A protein surface that mixes charged side chains, oily patches and exposed loop backbone poses a chemical problem: a binder must displace water while compensating the polar groups it buries. Here that surface belongs to Crl, a sigma factor-binding protein from Vibrio, and the candidate is a 90-residue minibinder. Nothing here is measured in an assay; structures and binding effects alike are predictions.

The target sequence: MPELSKEPTHHRLNAAFRLLGPYLREEQYQSGTYLFDCLAVCVNDKKSPEVREFWGWWMSLSHSNEQLFEAKYAIGRYDRAGNWVLEEPQPQALEEVHRTQKAFHAKLETLLKDQFGCELATCDPLLVDK

The starting binder: QKYISKDKAFRLMQEVVINKKFSKYSDMLDKLSEVLYNVDSNKEQVIKIIEIFKDAIIKIAKTNDPDKKELIEILSFLVIFLIQQLKKMQ

The predicted pose of the binder on its target:
């Protein structure tokens, strides 16, 4: 049987988060806060892959206490320079952003609960209204 | 011959995995993402991953999917990234 830790370590969390897919930005980890992002839909798929921009989301994940994580999401555009810019996508693109965000949030919630016995909270009304 | 950073390669892979237009290839793309994300500095492993990507490109090329050109282009850039990693190990 796997033994659940009462206090998950950074190394165990990081390893588990890697398994969710290529969403974790490990180089931006800082003092108990993890950064994830998702390039949900291409702004212009007629551009070559190396200069494309994407509508998507980013999220910071941190402990609120030993058994609770808090996710804070933002939506915008990942520009050519590799920076996230707050900007509301067109309705069709926004639909895809929301779809990927909901799917990732559900996976993260399940992982935190099943592997670490931790709950996941967010203030985002789209994700709270399960 | 363009240089492709590790971050750019992972972001390109993320985009194809998530893109609904490529959902018919989801099992294949999930496996490609898994092997790419977990690549280490092992020369033999990198060679095997390159062959896995090339085999996937060949399989996609045989389809009549109108979106295959875009997917093959992106996967080809990922092969270039892997070849660049292999050269650094020599």
């Amino acid at each position: 049987m796997p033994e659940l830790s009462k206090e998950p370590t950074h190394h165990r969390l990081n390893a588990a988060f890697r398994l969710l897919g290529p969403y974790l930005r490990e180089e931006q980890y800082q003092s108990g806060t993890y950064l994830f992002d998702c390039l949900a839909v291409c702004v212009n798929d007629k551009k070559s892959p190396e200069v494309r921009e994407f509508w998507g989301w980013w999220m910071s994940l941190s402990h609120s206490n030993e058994q609770l994580f808090e996710a804070k999401y933002a939506i915008g555009r990942y520009d050519r320079a590799g920076n996230w810019v707050l900007e509301e996508p067109q309705p069709q693109a926004l639909e895809e952003v929301h779809r990927t965000q909901k799917a990732f949030h559900a996976k993260l919630e399940t992982l935190l609960k099943d592997q670490f016995g931790c709950e996941l909270a967010t203030c985002d009304p789209l994700l709270v209204d399960k | 011959q363009k240089y492709i950073s590790k971050d750019k390669a992972f972001r390109l892979m993320q985009e194809v995995v998530i893109n609904k237009k490529f959902s018919k290839y989801s099992d294949m793309l999930d496996k490609l993402s898994e092997v790419l994300y977990n690549v280490d500095s092992n020369k033999e492993q990198v060679i095997k991953i390159i062959e896995i990507f090339k085999d996937a490109i060949i399989k996609i090329a045989k389809t009549n999917d109108p979106d295959k050109k875009e997917l093959i282009e992106i996967l080809s850039f990922l092969v270039i990234f892997l070849i660049q990693q292999l050269k650094k190990m020599q």

Mutations are always in the binder, and the partners they touch are in Crl. Each variant is built on the parent sequence, the best design so far, and its mutations carry forward only if it improves on that parent.

## Position 11

Arg11 to Leu alters helix 1 of a design with no reliable placement on Crl. Would this variant bind less well? No, it is predicted to bind far better, and becomes the parent sequence. Leu11 rests against Crl's Leu39 and Tyr78, which plausibly welcome a nonpolar neighbour.

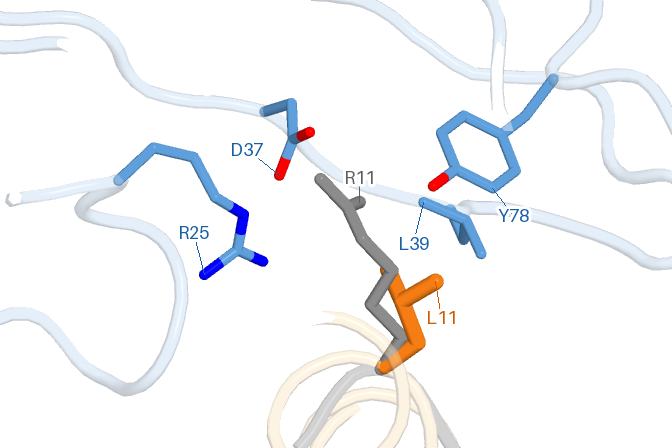
Arg11 to Leu, with the old side chain gray, the new one orange, and Crl's Arg25, Asp37, Leu39 and Tyr78 blue. Throughout, dashed lines are the polar contacts of just the one model drawn; the discussion ignores those that don't recur across predictions.

## Positions 6, 8 and 17

Lys6 pairs with Crl's Glu27, Lys8 grazes Pro49, and Val17 touches Pro22. Do Lys6 to Glu, Lys8 to Ser and Val17 to Phe strengthen, weaken or preserve binding? They weaken it greatly, by this estimate, leaving no dependable pose. Repulsion between Glu6 and Crl's Glu27 may contribute.

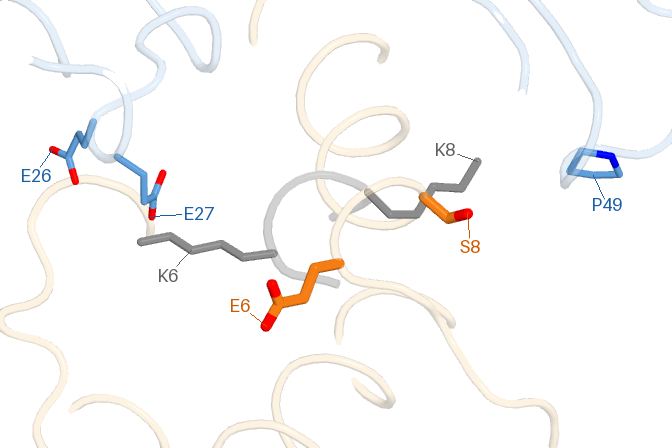
Lys6 to Glu and Lys8 to Ser, overlaid on the parent's pose near Crl's Glu27 and Pro49.

## Position 17

Val17 leans on Crl's Pro22. Is the effect of Val17 to Ala on affinity positive, negative or null? Negative, in the model. Alanine still reaches the proline, but binder Gln14 and Ile18 each lose packing, suggesting that valine's bulk supports its neighbours.

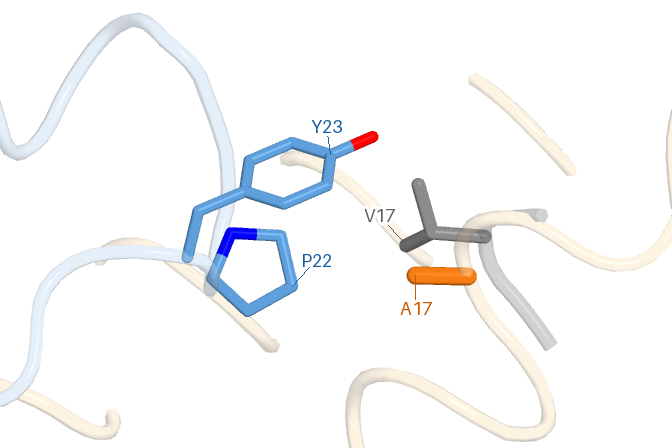
Val17 to Ala beside Crl's Pro22 and Tyr23.

## Positions 11 and 18

Leu11 meets Crl's Leu39 and Tyr78, while Ile18, in a loop, meets Tyr23 and Cys38. Is binding diminished by Leu11 to Phe with Ile18 to Glu? No, predicted binding is about the same, and the parent stays. Phe11 adds contact with Crl's Arg25 and Asp37. Glu18 leaves Cys38 but hydrogen-bonds to Tyr23 and pairs with Arg99, gains perhaps offset by the cost of dehydrating a charge.

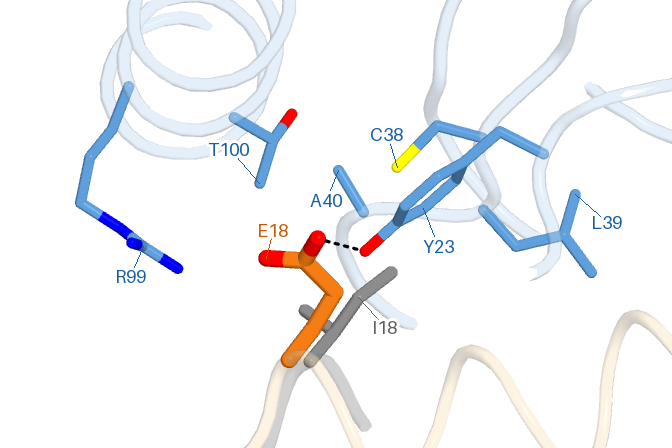
Ile18 to Glu near Crl's Tyr23, Cys38 and Arg99.

## Positions 15 and 37

Glu15 forms a salt bridge with Crl's Arg52. Tyr37, on helix 2, hydrogen-bonds to the target's loop backbone at Gly21, Tyr23 and Leu24. Would Glu15 to Asp with Tyr37 to Arg bind less well? Yes, far less well by prediction, with no settled pose. Arginine probably cannot reproduce the fit of tyrosine's ring and hydroxyl, though the shorter acid may also matter.

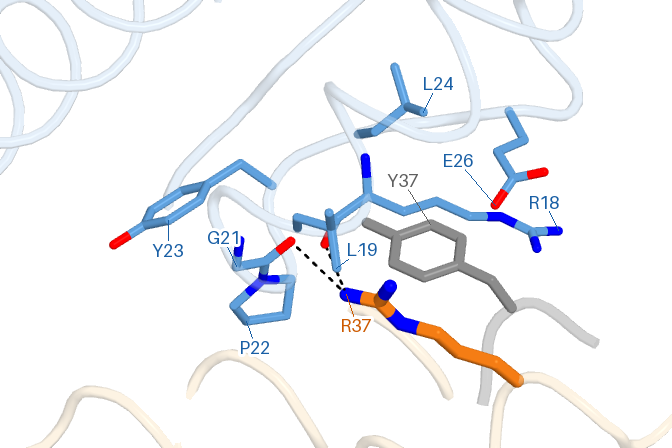
Tyr37 to Arg near Crl's Arg18, Gly21, Tyr23 and Leu24.

## Positions 11, 15 and 20

Leu11 touches Crl's Leu39 and Tyr78, Glu15 pairs with Arg52, and Lys20 lies near the like-charged Arg99. What is the best estimate for Leu11 to Arg, Glu15 to Met and Lys20 to Pro? Much weaker predicted binding. Arg11 bridges to Crl's Asp37 but sits near Arg25, Met15 meets Phe54, and Pro20 touches Arg99. These contacts hardly explain the drop; proline may constrain the binder's loop unfavorably.

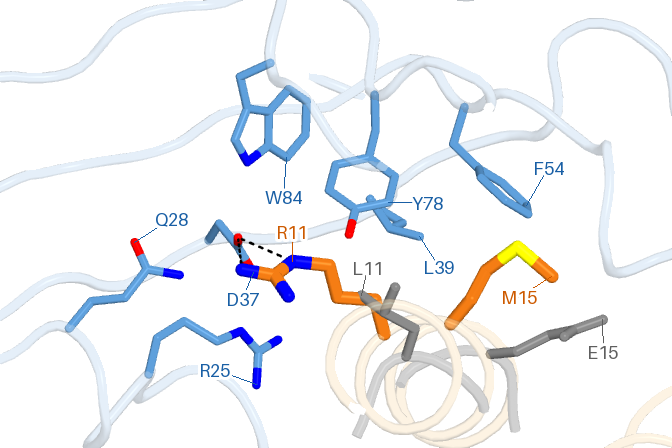
Leu11 to Arg and Glu15 to Met near Crl's Arg25, Asp37 and Phe54.

## Position 18

Ile18 nestles against Crl's Tyr23 and Cys38. Is the effect of Ile18 to Ser positive, negative or null? The computed effect is negative. Serine only brushes Tyr23 and Arg99, and is probably too short to replace either isoleucine's packing or glutamate's polar bonds.

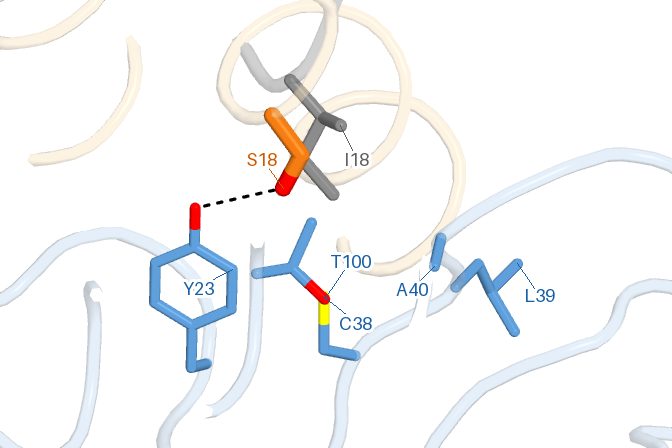
Ile18 to Ser beside Crl's Tyr23 and Cys38.

## Positions 13 and 14

Met13 touches Crl's Pro22, and Gln14 hydrogen-bonds to the backbone of Pro22, Asp37 and Leu39. Do Met13 to Tyr and Gln14 to Ile diminish binding? Yes, sharply, in the model. The binder docks differently, with Tyr13 on Crl's Leu39, Ala40, Val41 and Phe54, and Ile14 without a lasting partner. Losing glutamine's hydrogen bonds is a likely cause.

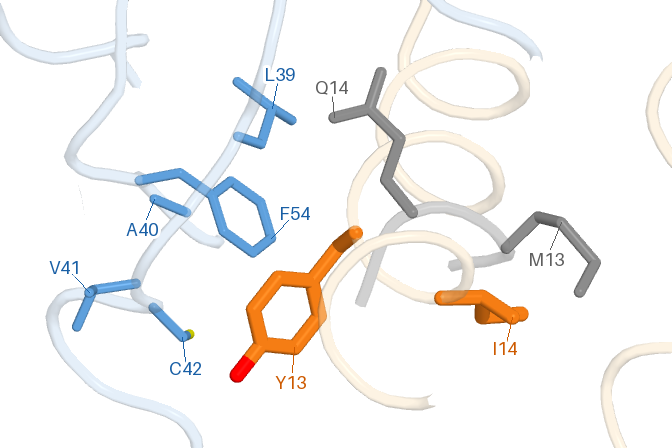
Met13 to Tyr and Gln14 to Ile near Crl's Leu39 and Phe54, with the parent overlaid on the new pose.

## Positions 6, 33 and 37

Lys6 pairs with Crl's Glu27, while Ser33 and Tyr37 both touch Pro22. Would a variant with Lys6 to Asn, Ser33 to Tyr and Tyr37 to Phe bind less well? Yes, it is expected to bind far less well, and its placement is uncertain. The lost charge, the added bulk or the missing hydroxyl at 37 could each be responsible.

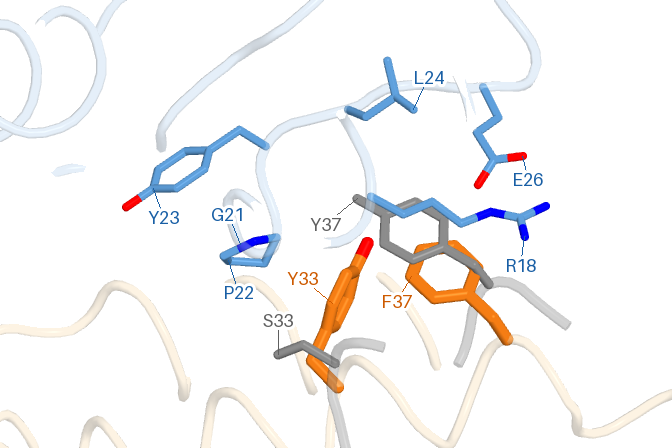
Tyr37 to Phe and Ser33 to Tyr near Crl's Gly21, Pro22 and Leu24.

## Positions 6, 13 and 37

Lys6 contacts Crl's Glu27, and Met13 and Tyr37 contact the Pro22 loop. Do Lys6 to Arg, Met13 to Leu and Tyr37 to Asn strengthen, weaken or preserve binding? They weaken it severely, by this estimate, and no clear pose emerges. The first two mutations are conservative, so suspicion falls on asparagine's short reach.

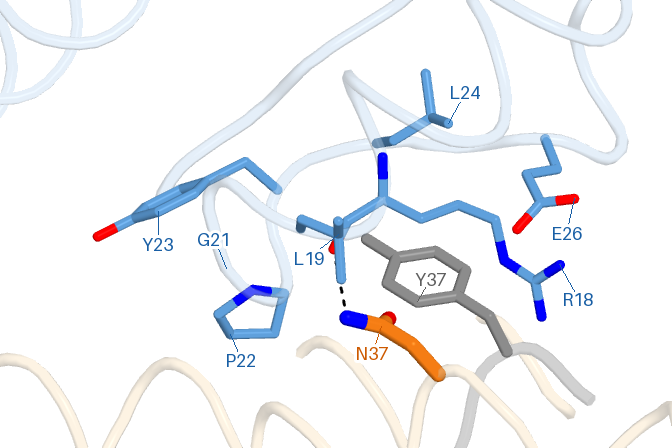
Tyr37 to Asn near Crl's Gly21, Pro22 and Leu24.

## Positions 10, 17 and 34

Phe10 and Val17 lie against Crl's Pro22, and Glu34 against Leu19. Is the combined effect of Phe10 to Ala, Val17 to Asn and Glu34 to His positive, negative or null? Negative, by prediction. The binder shifts: Ala10 still touches Pro22, Asn17 scarcely does, and His34 loses Leu19. Thinner nonpolar cover over the proline may be the cause.

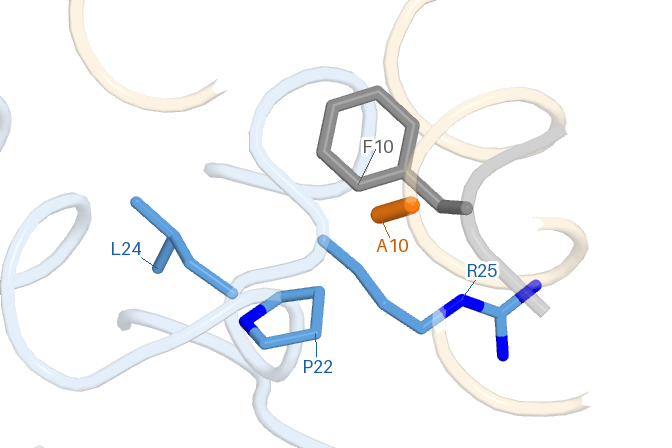
Phe10 to Ala beside Crl's Pro22, Leu24 and Arg25.

## Positions 2, 10 and 34

Lys2 pairs with Crl's Glu50, Phe10 touches Pro22, and Glu34 touches Leu19. Is binding diminished by Lys2 to Ser, Phe10 to Tyr and Glu34 to Asp? Yes, modelled binding falls steeply. With no trustworthy pose, the lost charge cannot be separated from the two subtler changes.

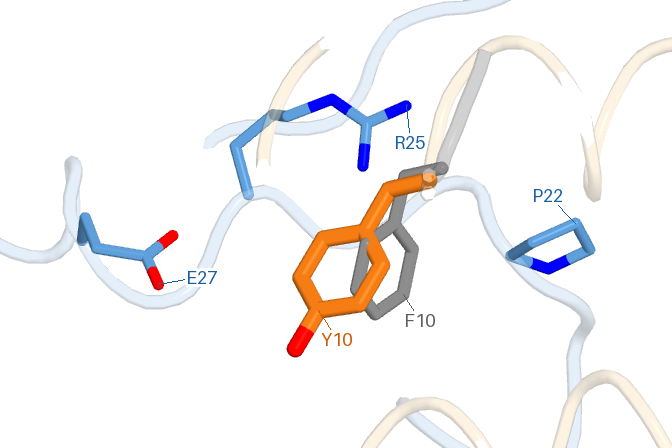
Phe10 to Tyr, overlaid on the parent's pose near Crl's Pro22, Arg25 and Glu27.

## Positions 27, 37 and 42

Asp27 and Asn42 have no regular partners, whereas Tyr37 grips Crl's loop. Would Asp27 to Glu, Tyr37 to Arg and Asn42 to Leu give poorer binding? Yes, far poorer in the prediction, which finds no convincing pose. Losing tyrosine is again the likeliest reason, though it is not changed alone.

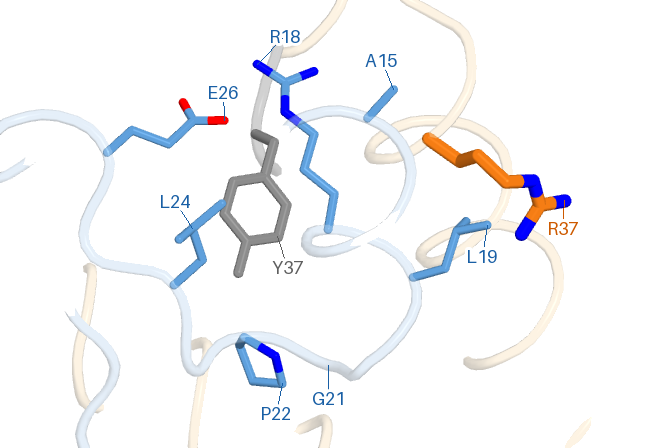
Tyr37 to Arg, overlaid on the parent's pose near Crl's Arg18, Pro22 and Leu24.

## Position 14

Gln14 bonds to Crl's backbone and to the Asp37 side chain. Does Gln14 to Met strengthen, weaken or preserve binding? It greatly weakens predicted binding, and the pose becomes unreliable. Methionine is similar in size but lacks the amide, which points to hydrogen bonding as this position's job.

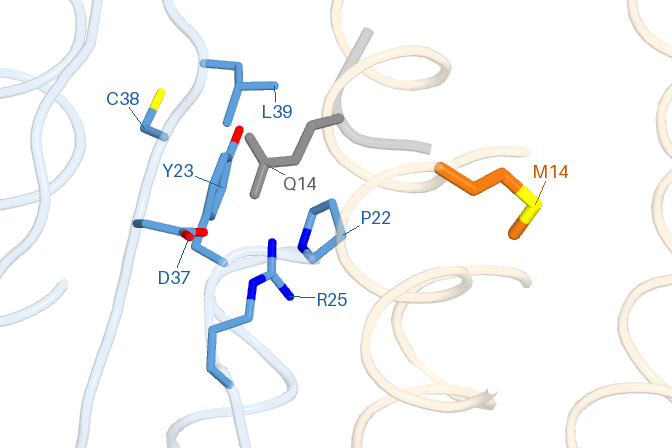
Gln14 to Met, overlaid on the parent's pose near Crl's Pro22, Asp37 and Leu39.

## Position 15

Glu15 pairs with Crl's Arg52. Is the effect of Glu15 to Met alone positive, negative or null? Strongly negative, as computed, with no secure placement. This Leu11 parent appears to depend on the salt bridge.

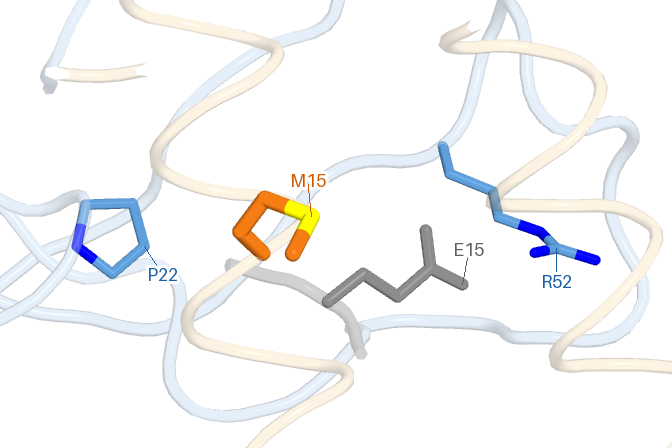
Glu15 to Met, overlaid on the parent's pose near Crl's Pro22 and Arg52.

## Positions 11, 15 and 33

Leu11 sits on Crl's Leu39 and Tyr78, Glu15 pairs with Arg52, and Ser33 touches Pro22. Do Leu11 to Arg, Glu15 to Met and Ser33 to Thr diminish binding? No, predicted binding is enhanced, and this becomes the parent sequence.

Arg11 keeps leucine's packing partners and adds a salt bridge to Crl's Asp37, despite nearby Arg25. Met15 lies on Crl's Pro49 and Phe54, and Thr33 on Gly21 and Pro22. Since methionine is harmful alongside Leu11, positions 11 and 15 may work as a pair. The same pair fares badly with Pro20 and Ser33, so either that proline hurts or threonine helps.

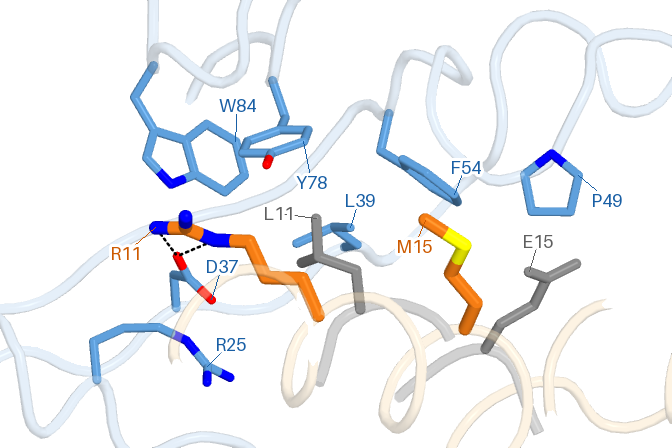
Leu11 to Arg and Glu15 to Met near Crl's Asp37, Pro49, Phe54 and Tyr78.

## Positions 23 and 77

Ser23, in a loop, has no consistent partner; Phe77, on helix 4, touches Crl's Pro49 and Glu50. Would Ser23 to Asp with Phe77 to Val bind less well? Yes, much less well, the model predicts. Neither new residue holds a contact, and valine may be too small to reach across.

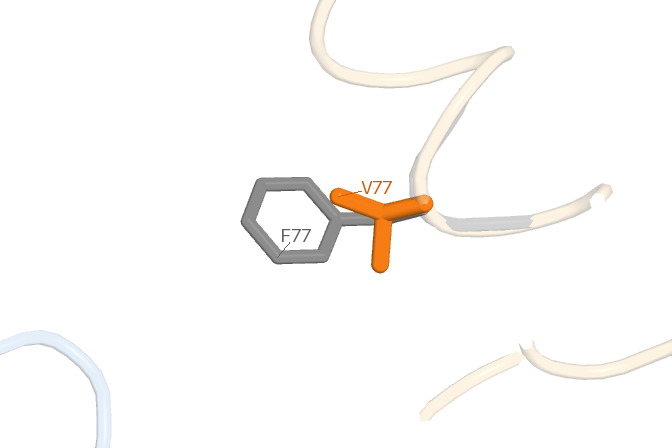
Phe77 to Val, with the parent overlaid on the new pose and no Crl residue close enough to draw.

## Positions 33 and 38

Thr33 rests on Crl's Gly21 and Pro22, and Asn38 skims Arg18. Do Thr33 to Ser and Asn38 to Asp strengthen, weaken or preserve binding? They strengthen it, by this estimate, and both enter the parent sequence. Ser33 keeps the same partners, while Asp38 forms a salt bridge with Crl's Arg18, the probable source of the gain. Threonine thus looks dispensable, which casts more suspicion on the earlier Pro20.

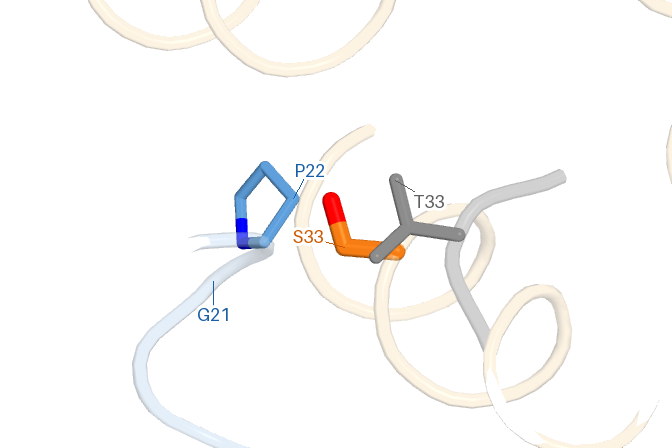
Thr33 to Ser beside Crl's Gly21 and Pro22.

## Positions 30 and 34

Asp30 pairs with Crl's Lys107, and Glu34 touches Leu19. Is the effect of Asp30 to Tyr with Glu34 to Val positive, negative or null? Strongly negative, by prediction. Tyr30 meets Crl's Gly21 and Leu19, bonding to the latter's backbone, while Val34 finds no stable partner. The new contacts apparently cannot repay the loss of two acids and a salt bridge.

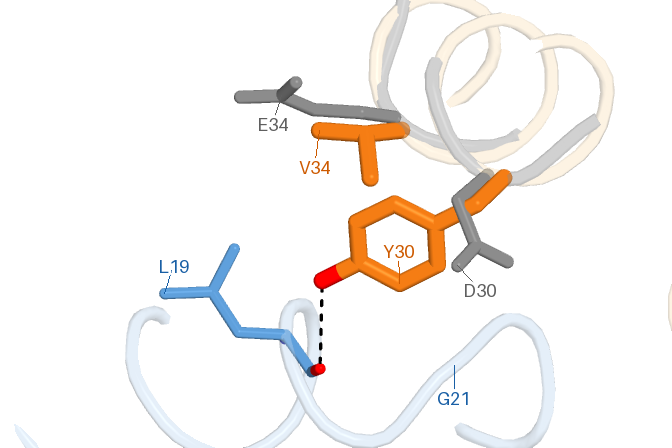
Asp30 to Tyr and Glu34 to Val near Crl's Leu19 and Gly21, with the parent overlaid on the new pose.

## What Crl wants from a binder

The best design overall is the Thr33 to Ser, Asn38 to Asp variant, predicted to bind far better than the start and with a confidently modelled interface. Positions 11 and 33 have reverted, so its net mutations are Glu15 to Met and Asn38 to Asp.

Its sequence: QKYISKDKAFRLMQMVVINKKFSKYSDMLDKLSEVLYDVDSNKEQVIKIIEIFKDAIIKIAKTNDPDKKELIEILSFLVIFLIQQLKKMQ

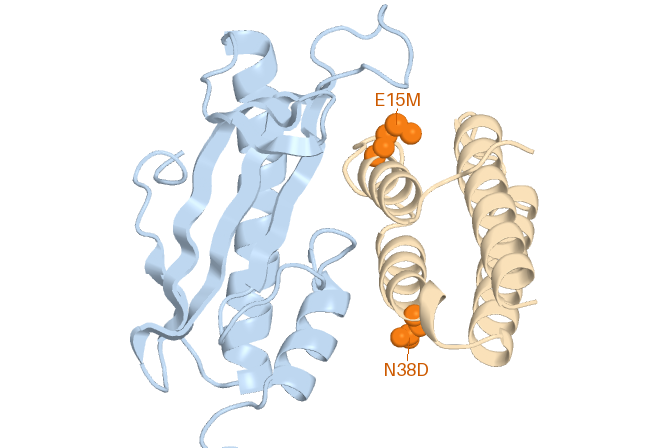
The final complex, with Crl pale blue, the binder pale orange, and side chains that differ from the start as orange spheres.

The predictions favor two helices closing around Crl's Pro22, with nonpolar Phe10, Met13 and Val17 on one and a small residue at 33 on the other. Binder Gln14 and Tyr37 supply an amide and an aromatic hydroxyl to the target's backbone. Around this core, the model favors Arg11 against Crl's Asp37 together with Met15, a side chain at 18 long enough to lie on Crl's Tyr23, and acids at 30 and 38 facing Crl's Lys107 and Arg18.

The predictions argue against replacing Gln14 or Tyr37, shrinking Val17 or Ile18, and combining Leu11 with Met15. More tentatively, since these mutations come bundled with others, they disfavor proline at 20 and the loss of Asp30, Glu34 or Phe77.